# Redesigning a minibinder against YbeY

The target is endoribonuclease YbeY from Chlamydiota.

Target sequence: MKIFVKNKQKSLSLQTASVKAITRFVLEEIYSVTCDQVSIHFVSTKTMQKLHEDFFDDPSETDCISFPIDSPWDQKSPCSVLGEIFVCPNTAIKYTDLHGGDPLEETTLYIVHGLLHLLGYDDIDPKDRKEMRKQEKKCLSLVKSQGLGLSP

Starting binder sequence: RKHEFFRMDDEEKRELLKKLIKRFKKSDEDDDPDYILLKSRIIFRQFAKVAKQFGDESDAMEEFQEYLDDDENLDAEEARQRMKDLIEEWLKKQ

Predicted complex (target, then binder):
Amino acid sequence: MKIFVKNKQKSLSLQTASVKAITRFVLEEIYSVTCDQVSIHFVSTKTMQKLHEDFFDDPSETDCISFPIDSPWDQKSPCSVLGEIFVCPNTAIKYTDLHGGDPLEETTLYIVHGLLHLLGYDDIDPKDRKEMRKQEKKCLSLVKSQGLGLSP
Amino acid sequence: RKHEFFRMDDEEKRELLKKLIKRFKKSDEDDDPDYILLKSRIIFRQFAKVAKQFGDESDAMEEFQEYLDDDENLDAEEARQRMKDLIEEWLKKQ
């Protein structure tokens, strides 16, 4: 799978190679996804708020936005573009400043959360949210046990 | 969101596209060309998926996708206008 990473923010130092390694492991090894490409964007708070307002009519801050394109599970249609994920690392910094933790690990959660949305998981309904949280924990545990993580 | 694109019927998809291009006017004076390109890419990808599901893929859409993928030759206003023209033309045929 071709993994495009675009880093348009400077709040958190990230190596794109570590992002690609996590994304490939989650999609190809954990979920056995077959698709031609996926895109992951790291954006500023300002850009994220514009996206949130423009596509969802919501001016509030958010950590992650996902745009699913092709389903990886439809056997009748080949998956060409899995989708696009937008992650705001500054939201992770603010969260960990307030609650503790490592902003790189929080940003990894946002990537995993966004990827799960592209795979059809959802967190609006409470039952679906429980399943999303279960999958998030599974992915983060496996990523760590594989020796993977976001690198500054 | 799980419901916005995967579960929309054909009418809902057409209305989403109309809304997105209607709201994508020459906007606030502080809009960044990089953001205009990003938004044009997102809207076009959603449109291309809908058009493919209707069997309406065209050479013009493929050519525009190649244009968007070539970072060296992008003009933000051209990208926005070409994307809108493609979607508006498709909507008129519906």
């Amino acid at each position: 799978m071709k993994i495009f990473v675009k880093n348009k923010q400077k709040s958190l130092s990230l190596q794109t190679a570590s992002v690609k390694a996590i994304t490939r492991f989650v999609l190809e090894e954990i979920y056995s996804v077959t698709c031609d490409q996926v895109s992951i964007h790291f954006v500023s708070t300002k850009t994220m708020q514009k996206l949130h307002e423009d596509f969802f009519d919501d001016p509030s801050e958010t950590d992650c936005i996902s745009f699913p394109i092709d389903s990886p599970w439809d056997q009748k249609s080949p998956c060409s573009v899995l989708g696009e994920i937008f992650v705001c690392p500054n939201t992770a910094i603010k969260y960990t400043d307030l609650h503790g933790g490592d902003p790189l690990e929080e940003t990894t959660l946002y990537i995993v959360h966004g990827l799960l949305h592209l795979l059809g998981y959802d967190d609006i309904d409470p039952k679906d949210r429980k399943e999303m949280r279960k999958q998030e924990k599974k992915c983060l545990s496996l990523v760590k046990s594989q020796g993977l993580g976001l690198s500054p | 969101r799980k419901h916005e694109f995967f579960r929309m019927d054909d009418e809902e998809k057409r209305e989403l596209l109309k809304k997105l291009i209607k709201r994508f006017k020459k906007s606030d004076e502080d809009d960044d060309p990089d953001y205009i390109l990003l938004k044009s890419r997102i809207i076009f990808r959603q449109f291309a998926k809908v058009a493919k599901q209707f069997g309406d893929e065209s050479d013009a859409m493929e050519e525009f996708q190649e244009y968007l993928d070539d970072d060296e030759n992008l003009d933000a206003e051209e990208a926005r206008q070409r994307m809108k023209d493609l979607i508006e033309e498709w909507l008129k045929k519906q």

All structures and binding changes here are computed rather than measured, and reflect how a structure prediction rates each variant's interface.

## 1. K2P, I42V, N73A

With K2P, I42V and N73A, the variant scores above the starting design, and all three changes carry forward. Only position 42, on the binder's second helix, makes lasting contact with the target. Valine meets the same target residues as isoleucine, F55, F67 and F86, with one carbon fewer. It may fit this aromatic cluster more comfortably, but the unchanged contacts do not explain the gain.

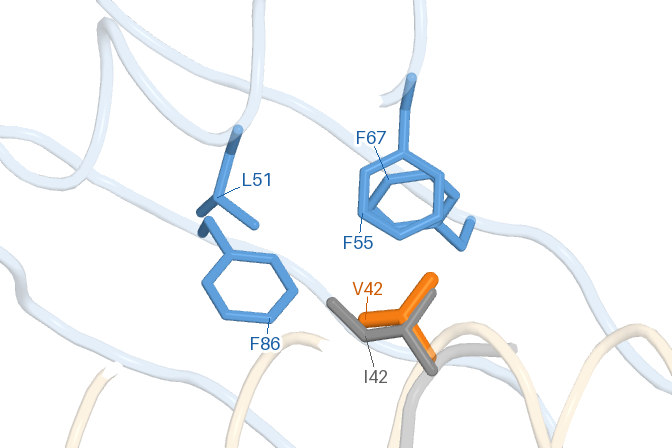
Binder change I42V, with the old side chain gray, the new one orange, and target residues L51, F55, F67 and F86 blue. These views use one predicted model apiece and draw its polar contacts as dashes; the discussion ignores those that don't recur across predictions.

## 2. F6D, L38F

Adding F6D and L38F increases predicted affinity, making this the best design so far. On helix 2, L38 touches target H41 and F86, whereas phenylalanine also reaches K8, V43 and T47 as the binder shifts. In the binder's N-terminal loop, F6D gives up packing against target P68 and puts an acid near target D74. That looks unfavorable, so the broader coverage by the new ring is the likelier benefit, although the changes are not tested separately.

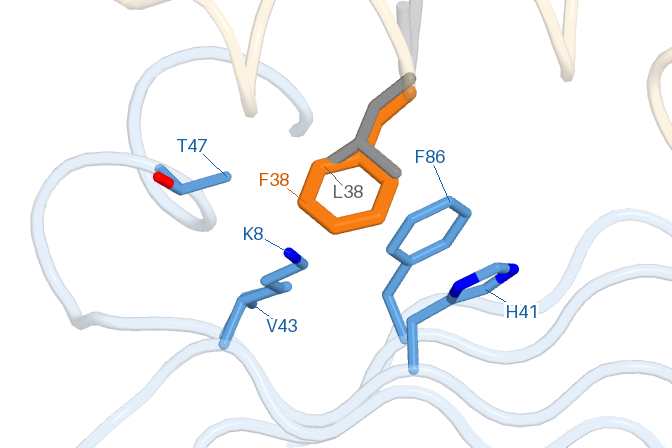
Binder change L38F among target K8, H41, V43, T47 and F86.

## 3. R1G, D69N

The variant with R1G and D69N scores below the best design so far and is set aside. Glycine at the binder's N-terminus removes a salt bridge to target D128. On helix 3, N69 behaves like the aspartate, lying against target F4 and hydrogen bonding to Q37. The lost charge pair is the visible difference and may be the cost in this setting.

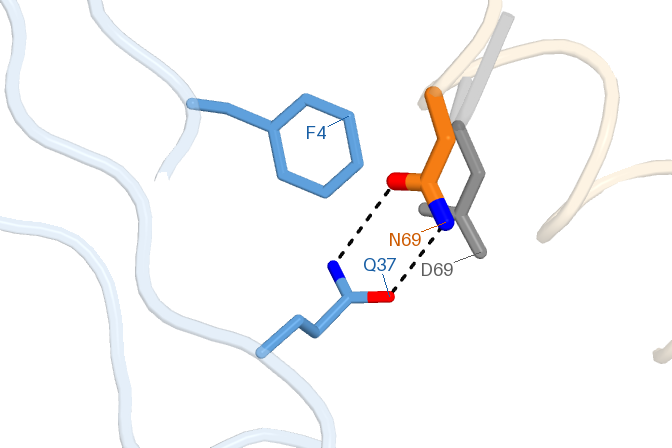
Binder change D69N beside target F4 and Q37.

## 4. R1G, H3Y, R23L, D71E

When R1G comes with H3Y, R23L and D71E, predicted affinity increases, and all four are kept. Binder Y3 retains histidine's packing with target P68, D70 and S71, adds P72 and L118, and moves its hydrogen bond from the backbone of D70 to that of L118. On helix 1, L23 rests against target D54 and F55, without arginine's hydrogen bond to the D54 backbone.

Binder E71, in a loop, stays on target F4, but the salt bridges from positions 1 and 71 to target D128 and K6 disappear. The added packing plausibly outweighs these charge pairs, which often contribute little when exposed to water.

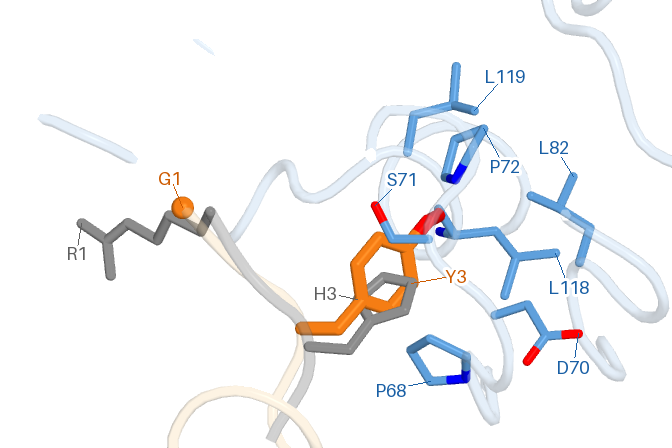
Binder changes H3Y and R1G, with target P68, D70, S71, P72 and L118.

## 5. F5L, F38L, R41F, V42E

Together, F5L, F38L, R41F and V42E decrease predicted affinity sharply and are dropped. Binder L5 loses target I69, and L38 reaches only target L51 and F86. Binder F41 cannot replace arginine's salt bridge to target E84 or its hydrogen bond to S39. V42E places a carboxylate against target F55 and F67 and near the like-charged E84, probably a poor match, though any of these changes could contribute.

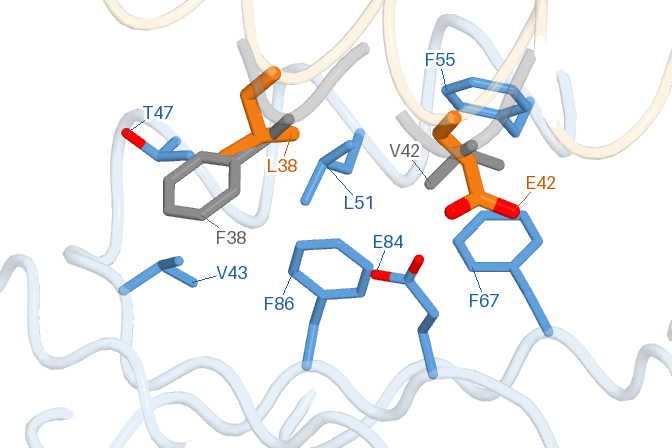
Binder changes F38L and V42E, with target V43, T47, L51, F55, F67, E84 and F86.

## 6. D6E, F38W, R45Y, Q46V

This variant carries D6E, F38W, R45Y and Q46V and scores far below the best design so far. Despite its size, binder W38 keeps only target H41 and F86. Further along helix 2, Y45 preserves arginine's packing against target I69 and V81 but loses the salt bridge to E84. Binder E6 and V46 make little or no contact, so positions 38 and 45 are the likelier sources of the loss.

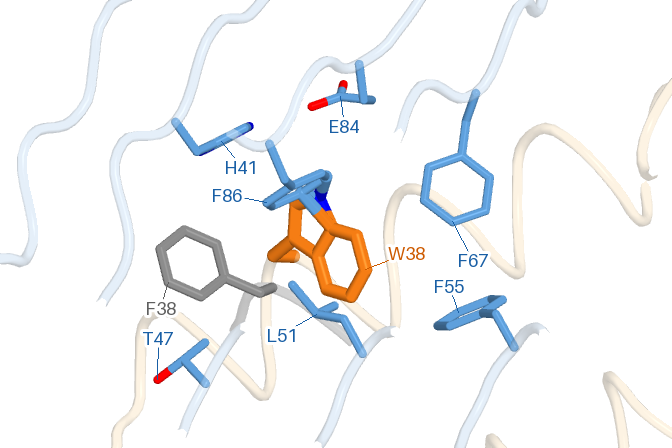
Binder change F38W, with target H41, T47, L51, F55, F67 and F86.

## 7. Y35Q, R41D, K49Y

With Y35Q, R41D and K49Y, all on helix 2, predicted affinity decreases greatly. The binder cannot be placed reliably, so only the old contacts offer clues. Binder Y35 lies against target K50 and L51 and hydrogen bonds to D54, while binder R41 and K49 pair with target E84 and D70, respectively. Removing both positive charges and introducing an acid where E84 could repel it would be expected to weaken this face.

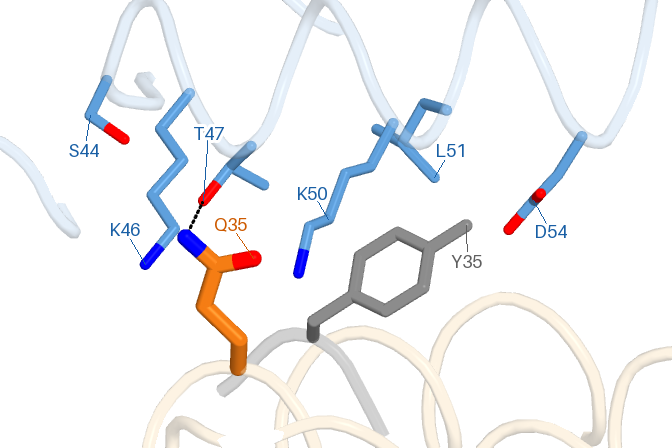
Binder change Y35Q, with target T47, K50, L51 and D54.

## 8. L23K, F38W, V42I

Combining L23K, F38W and V42I gives a variant that scores far below the best design so far. Binder K23 trades packing against target D54 and F55 for a hydrogen bond to the E53 backbone. Binder I42 keeps the aromatic cluster, and W38 still makes broad contact. However, the binder moves, and its Y3 leaves target P68, D70 and S71. Extra bulk on helix 2 may change how the whole binder sits.

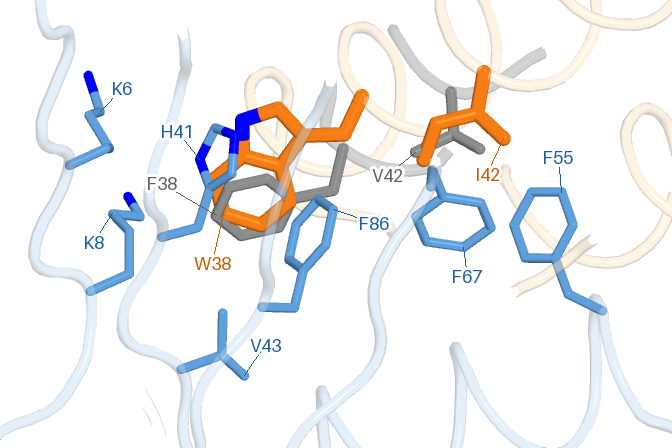
Binder changes F38W and V42I, with target K6, K8, H41, V43, F55, F67 and F86.

## 9. G1K, L23S, V42I, E71M

G1K, L23S, V42I and E71M bring a large decrease in predicted affinity. Where glycine has no lasting partner, binder K1 engages target H52 and F56 and forms backbone hydrogen bonds with C64 and S66. Yet in the shifted complex, binder S23 makes no stable contact, I42 misses target F86, and M71 leaves target F4. The new N-terminal contacts apparently do not make up for disturbing the established ones.

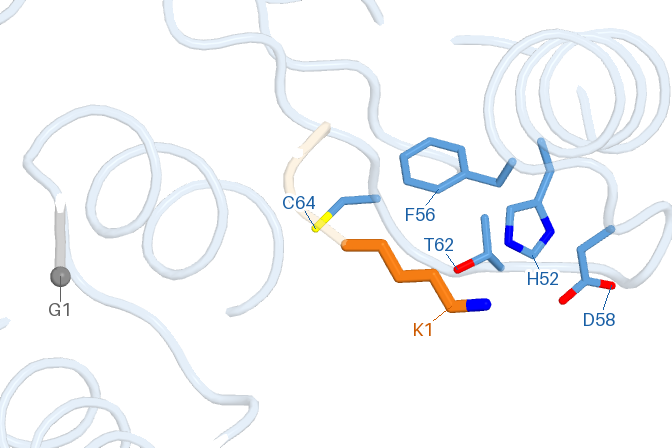
Binder change G1K near target H52, F56 and C64, with the old binder superimposed on the new pose.

## 10. Y3I, K19R, L23F, R41K

The Y3I, K19R, L23F and R41K variant scores far below the best design so far. Its placement is too uncertain to read contacts from. Isoleucine lacks the ring and hydroxyl with which binder Y3 spans target P72 and L118, and lysine may not reproduce the bonds from binder R41 to target S39 and E84. Both helix 1 changes also alter neighbors of target F55, leaving the cause unresolved.

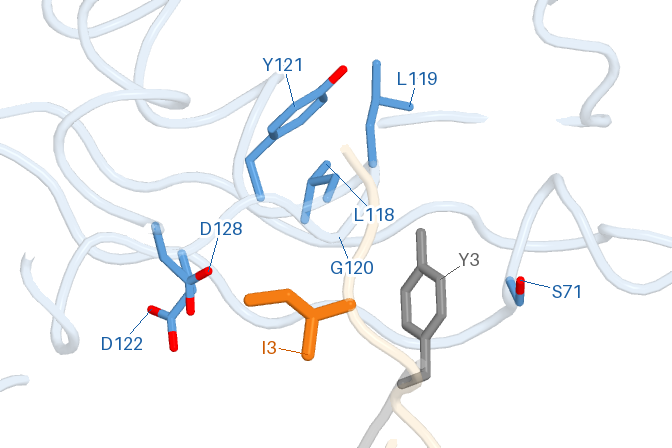
Binder change Y3I near target S71, L118, L119 and G120, with the variant superimposed on the earlier design's pose.

## 11. R41L, R82L

R41L and R82L leave predicted affinity essentially unchanged, and the variant is not adopted. Position 82, on helix 4, has no lasting target partner either way. Binder L41 still touches target E84 but loses the salt bridge, along with the contacts to S39 and H41. Arginine's polar network therefore seems dispensable, though gains elsewhere, including a salt bridge from binder D31 to target K50, may compensate.

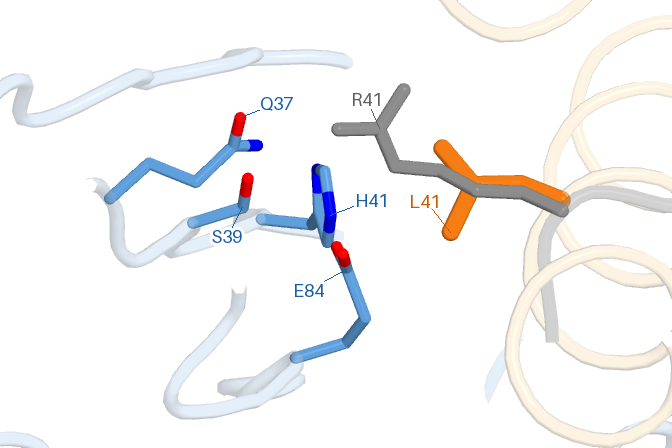
Binder change R41L beside target Q37, S39, H41 and E84.

## 12. F5W, F38W, R45I

After F5W, F38W and R45I, predicted affinity decreases steeply. No dependable bound arrangement emerges. The changes replace two side chains that touch target I69, remove the salt bridge from binder R45 to target E84, and enlarge the ring facing target H41 and F86. Tryptophan at 38 again accompanies a large loss, suggesting a poor fit, but it has always come with other changes.

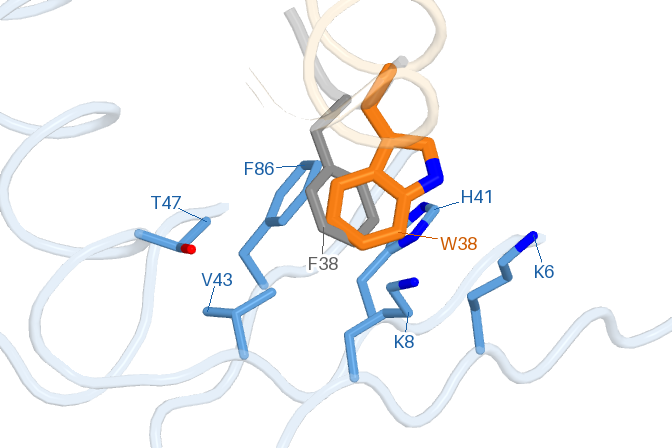
Binder change F38W, with target K6, K8, H41, V43, T47 and F86.

## 13. Y3F, D32N, K49R

With Y3F, D32N and K49R, the variant scores below the best design so far. Binder F3 loses the hydrogen bond to the target L118 backbone and only grazes L119 and G120, suggesting that tyrosine's hydroxyl helps hold the ring in place. Binder R49 exchanges the salt bridge to target D70 for a hydrogen bond to the I69 backbone, another possible cost. Loop position 32 has little contact to lose.

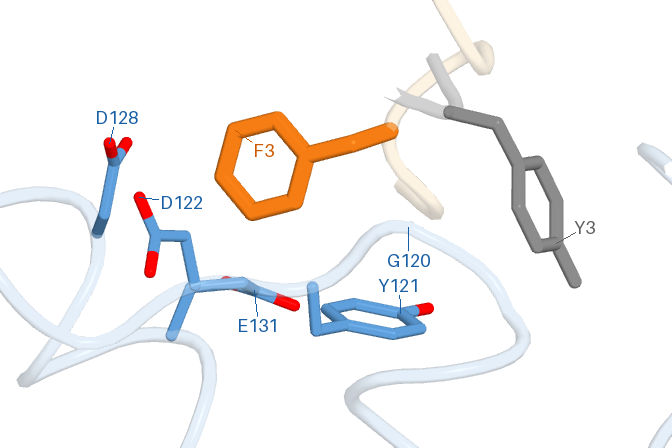
Binder change Y3F near target G120, Y121 and D122, with the old binder overlaid on the new pose.

## 14. Y35F, Q65F, E71Q

Y35F, Q65F and E71Q decrease predicted affinity by a wide margin. Without its hydroxyl, binder residue 35 loses the hydrogen bonds to target D54 and the K50 backbone and merely brushes T47. Binder F65 finds no stable partner, while Q71 remains on target F4. The binder also shifts, consistent with Y35 helping to position helix 2, although its change is not isolated.

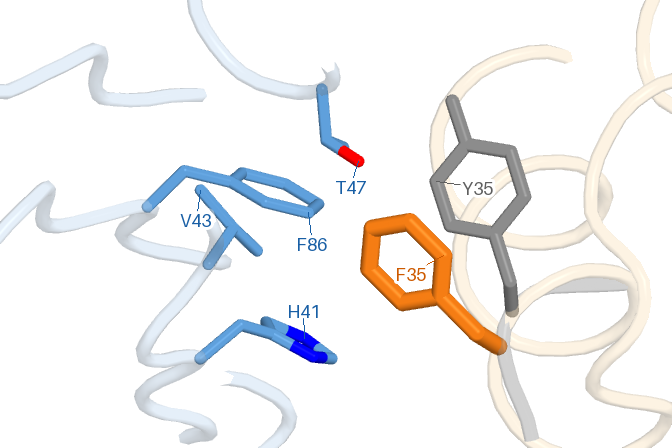
Binder change Y35F with target H41, V43, T47 and F86, the old binder overlaid on the new pose.

## 15. F5H, D34L, Y35H, R41Q

The combination of F5H, D34L, Y35H and R41Q scores below the best design so far. Binder H5 loses target I69, and L34 touches target K8 without aspartate's salt bridge. Binder H35 keeps the hydrogen bond to target D54 but misses L51, while binder Q41 hydrogen bonds to target H41 and E84. The surviving bond to D54 may help explain why the loss is milder than in the other variants at position 35.

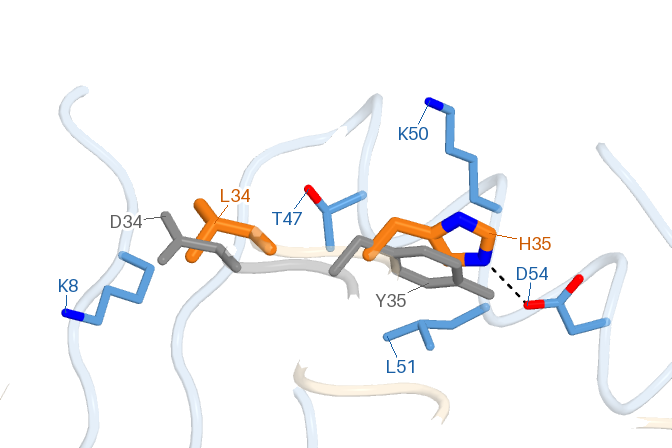
Binder changes Y35H and D34L, with target K8, T47, K50, L51 and D54.

## 16. R41L, Q65E, D69N

With R41L, Q65E and D69N, predicted affinity increases, and this becomes the best design so far. Binder L41 again replaces arginine's polar bonds with simple packing against target E84. On helix 3, E65 still only skims target Q37 and V81, and N69 keeps target F4 and Q37. Elsewhere, binder P2 gains target P68, binder D31 pairs with target K50, and binder D30 no longer sits near the like-charged target D54. These adjustments may matter, since the changed residues' own contacts do not explain the gain.

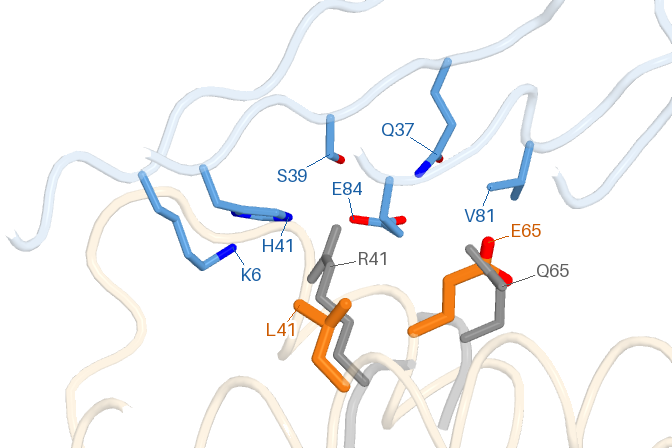
Binder changes R41L and Q65E, with target Q37, S39, H41, V81 and E84.

## 17. F5K, D34Q, E71A

The variant with F5K, D34Q and E71A scores below the best design so far and is not kept. Binder Q34 extends beyond target K8 to touch V43 and hydrogen bond with S44 and T47. However, binder K5 loses target I69, and A71 gives up glutamate's contacts with target F4 and V5 and its salt bridge to K20. The losses in the two loops seem to outweigh the new bonds on helix 2.

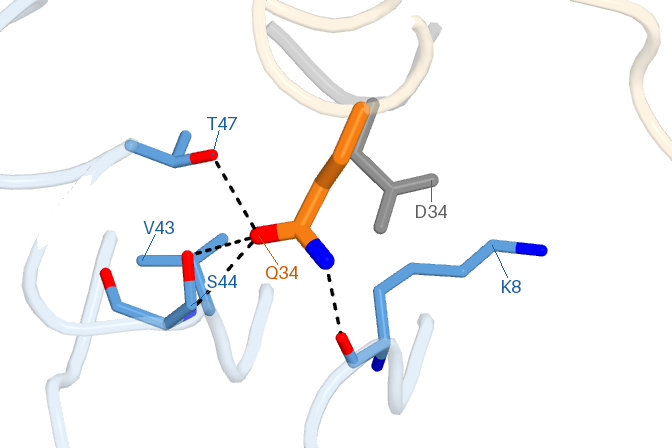
Binder change D34Q among target K8, V43, S44 and T47.

## The final design and what the target wants

Variant 16 is the best overall and scores far above the starting design, with a confidently predicted interface. It accumulates the changes from variants 1, 2, 4 and 16.

Final binder sequence: GPYEFDRMDDEEKRELLKKLIKLFKKSDEDDDPDYILFKSLVIFRQFAKVAKQFGDESDAMEEFEEYLNDEEALDAEEARQRMKDLIEEWLKKQ

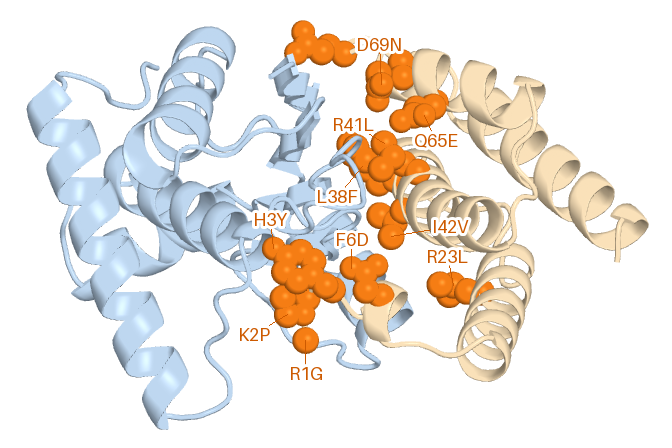
The final complex, with the target pale blue, the binder pale orange, and side chains that differ from the start as orange spheres.

The predictions favor an interface built around the binder's second helix, though each preference is inferred from changes made in groups. Its center is hydrophobic: phenylalanine at 38 covers target H41, V43 and F86, valine at 42 meets target F55, F67 and F86, and binder L23 and I43 also cover target F55. On either side, the favored residues combine packing with a polar bond. Binder Y35 hydrogen bonds to target D54, while binder R45 and K49 lie along target I69 and pair with E84 and D70. Binder position 41 accepts leucine as well as arginine.

At the edges, the predictions favor tyrosine at 3 to reach the target L118 backbone, phenylalanine at 5 against target I69, asparagine or aspartate at 69 beside target F4 and Q37, and glutamate at 71 near target V5 and K20.

They argue against tryptophan at binder position 38, charge or extra bulk at 42, removing the hydroxyl at 3 or 35, and removing the positive charge at 45 or 49. New contacts at one position tend not to raise predicted affinity when these established ones are lost.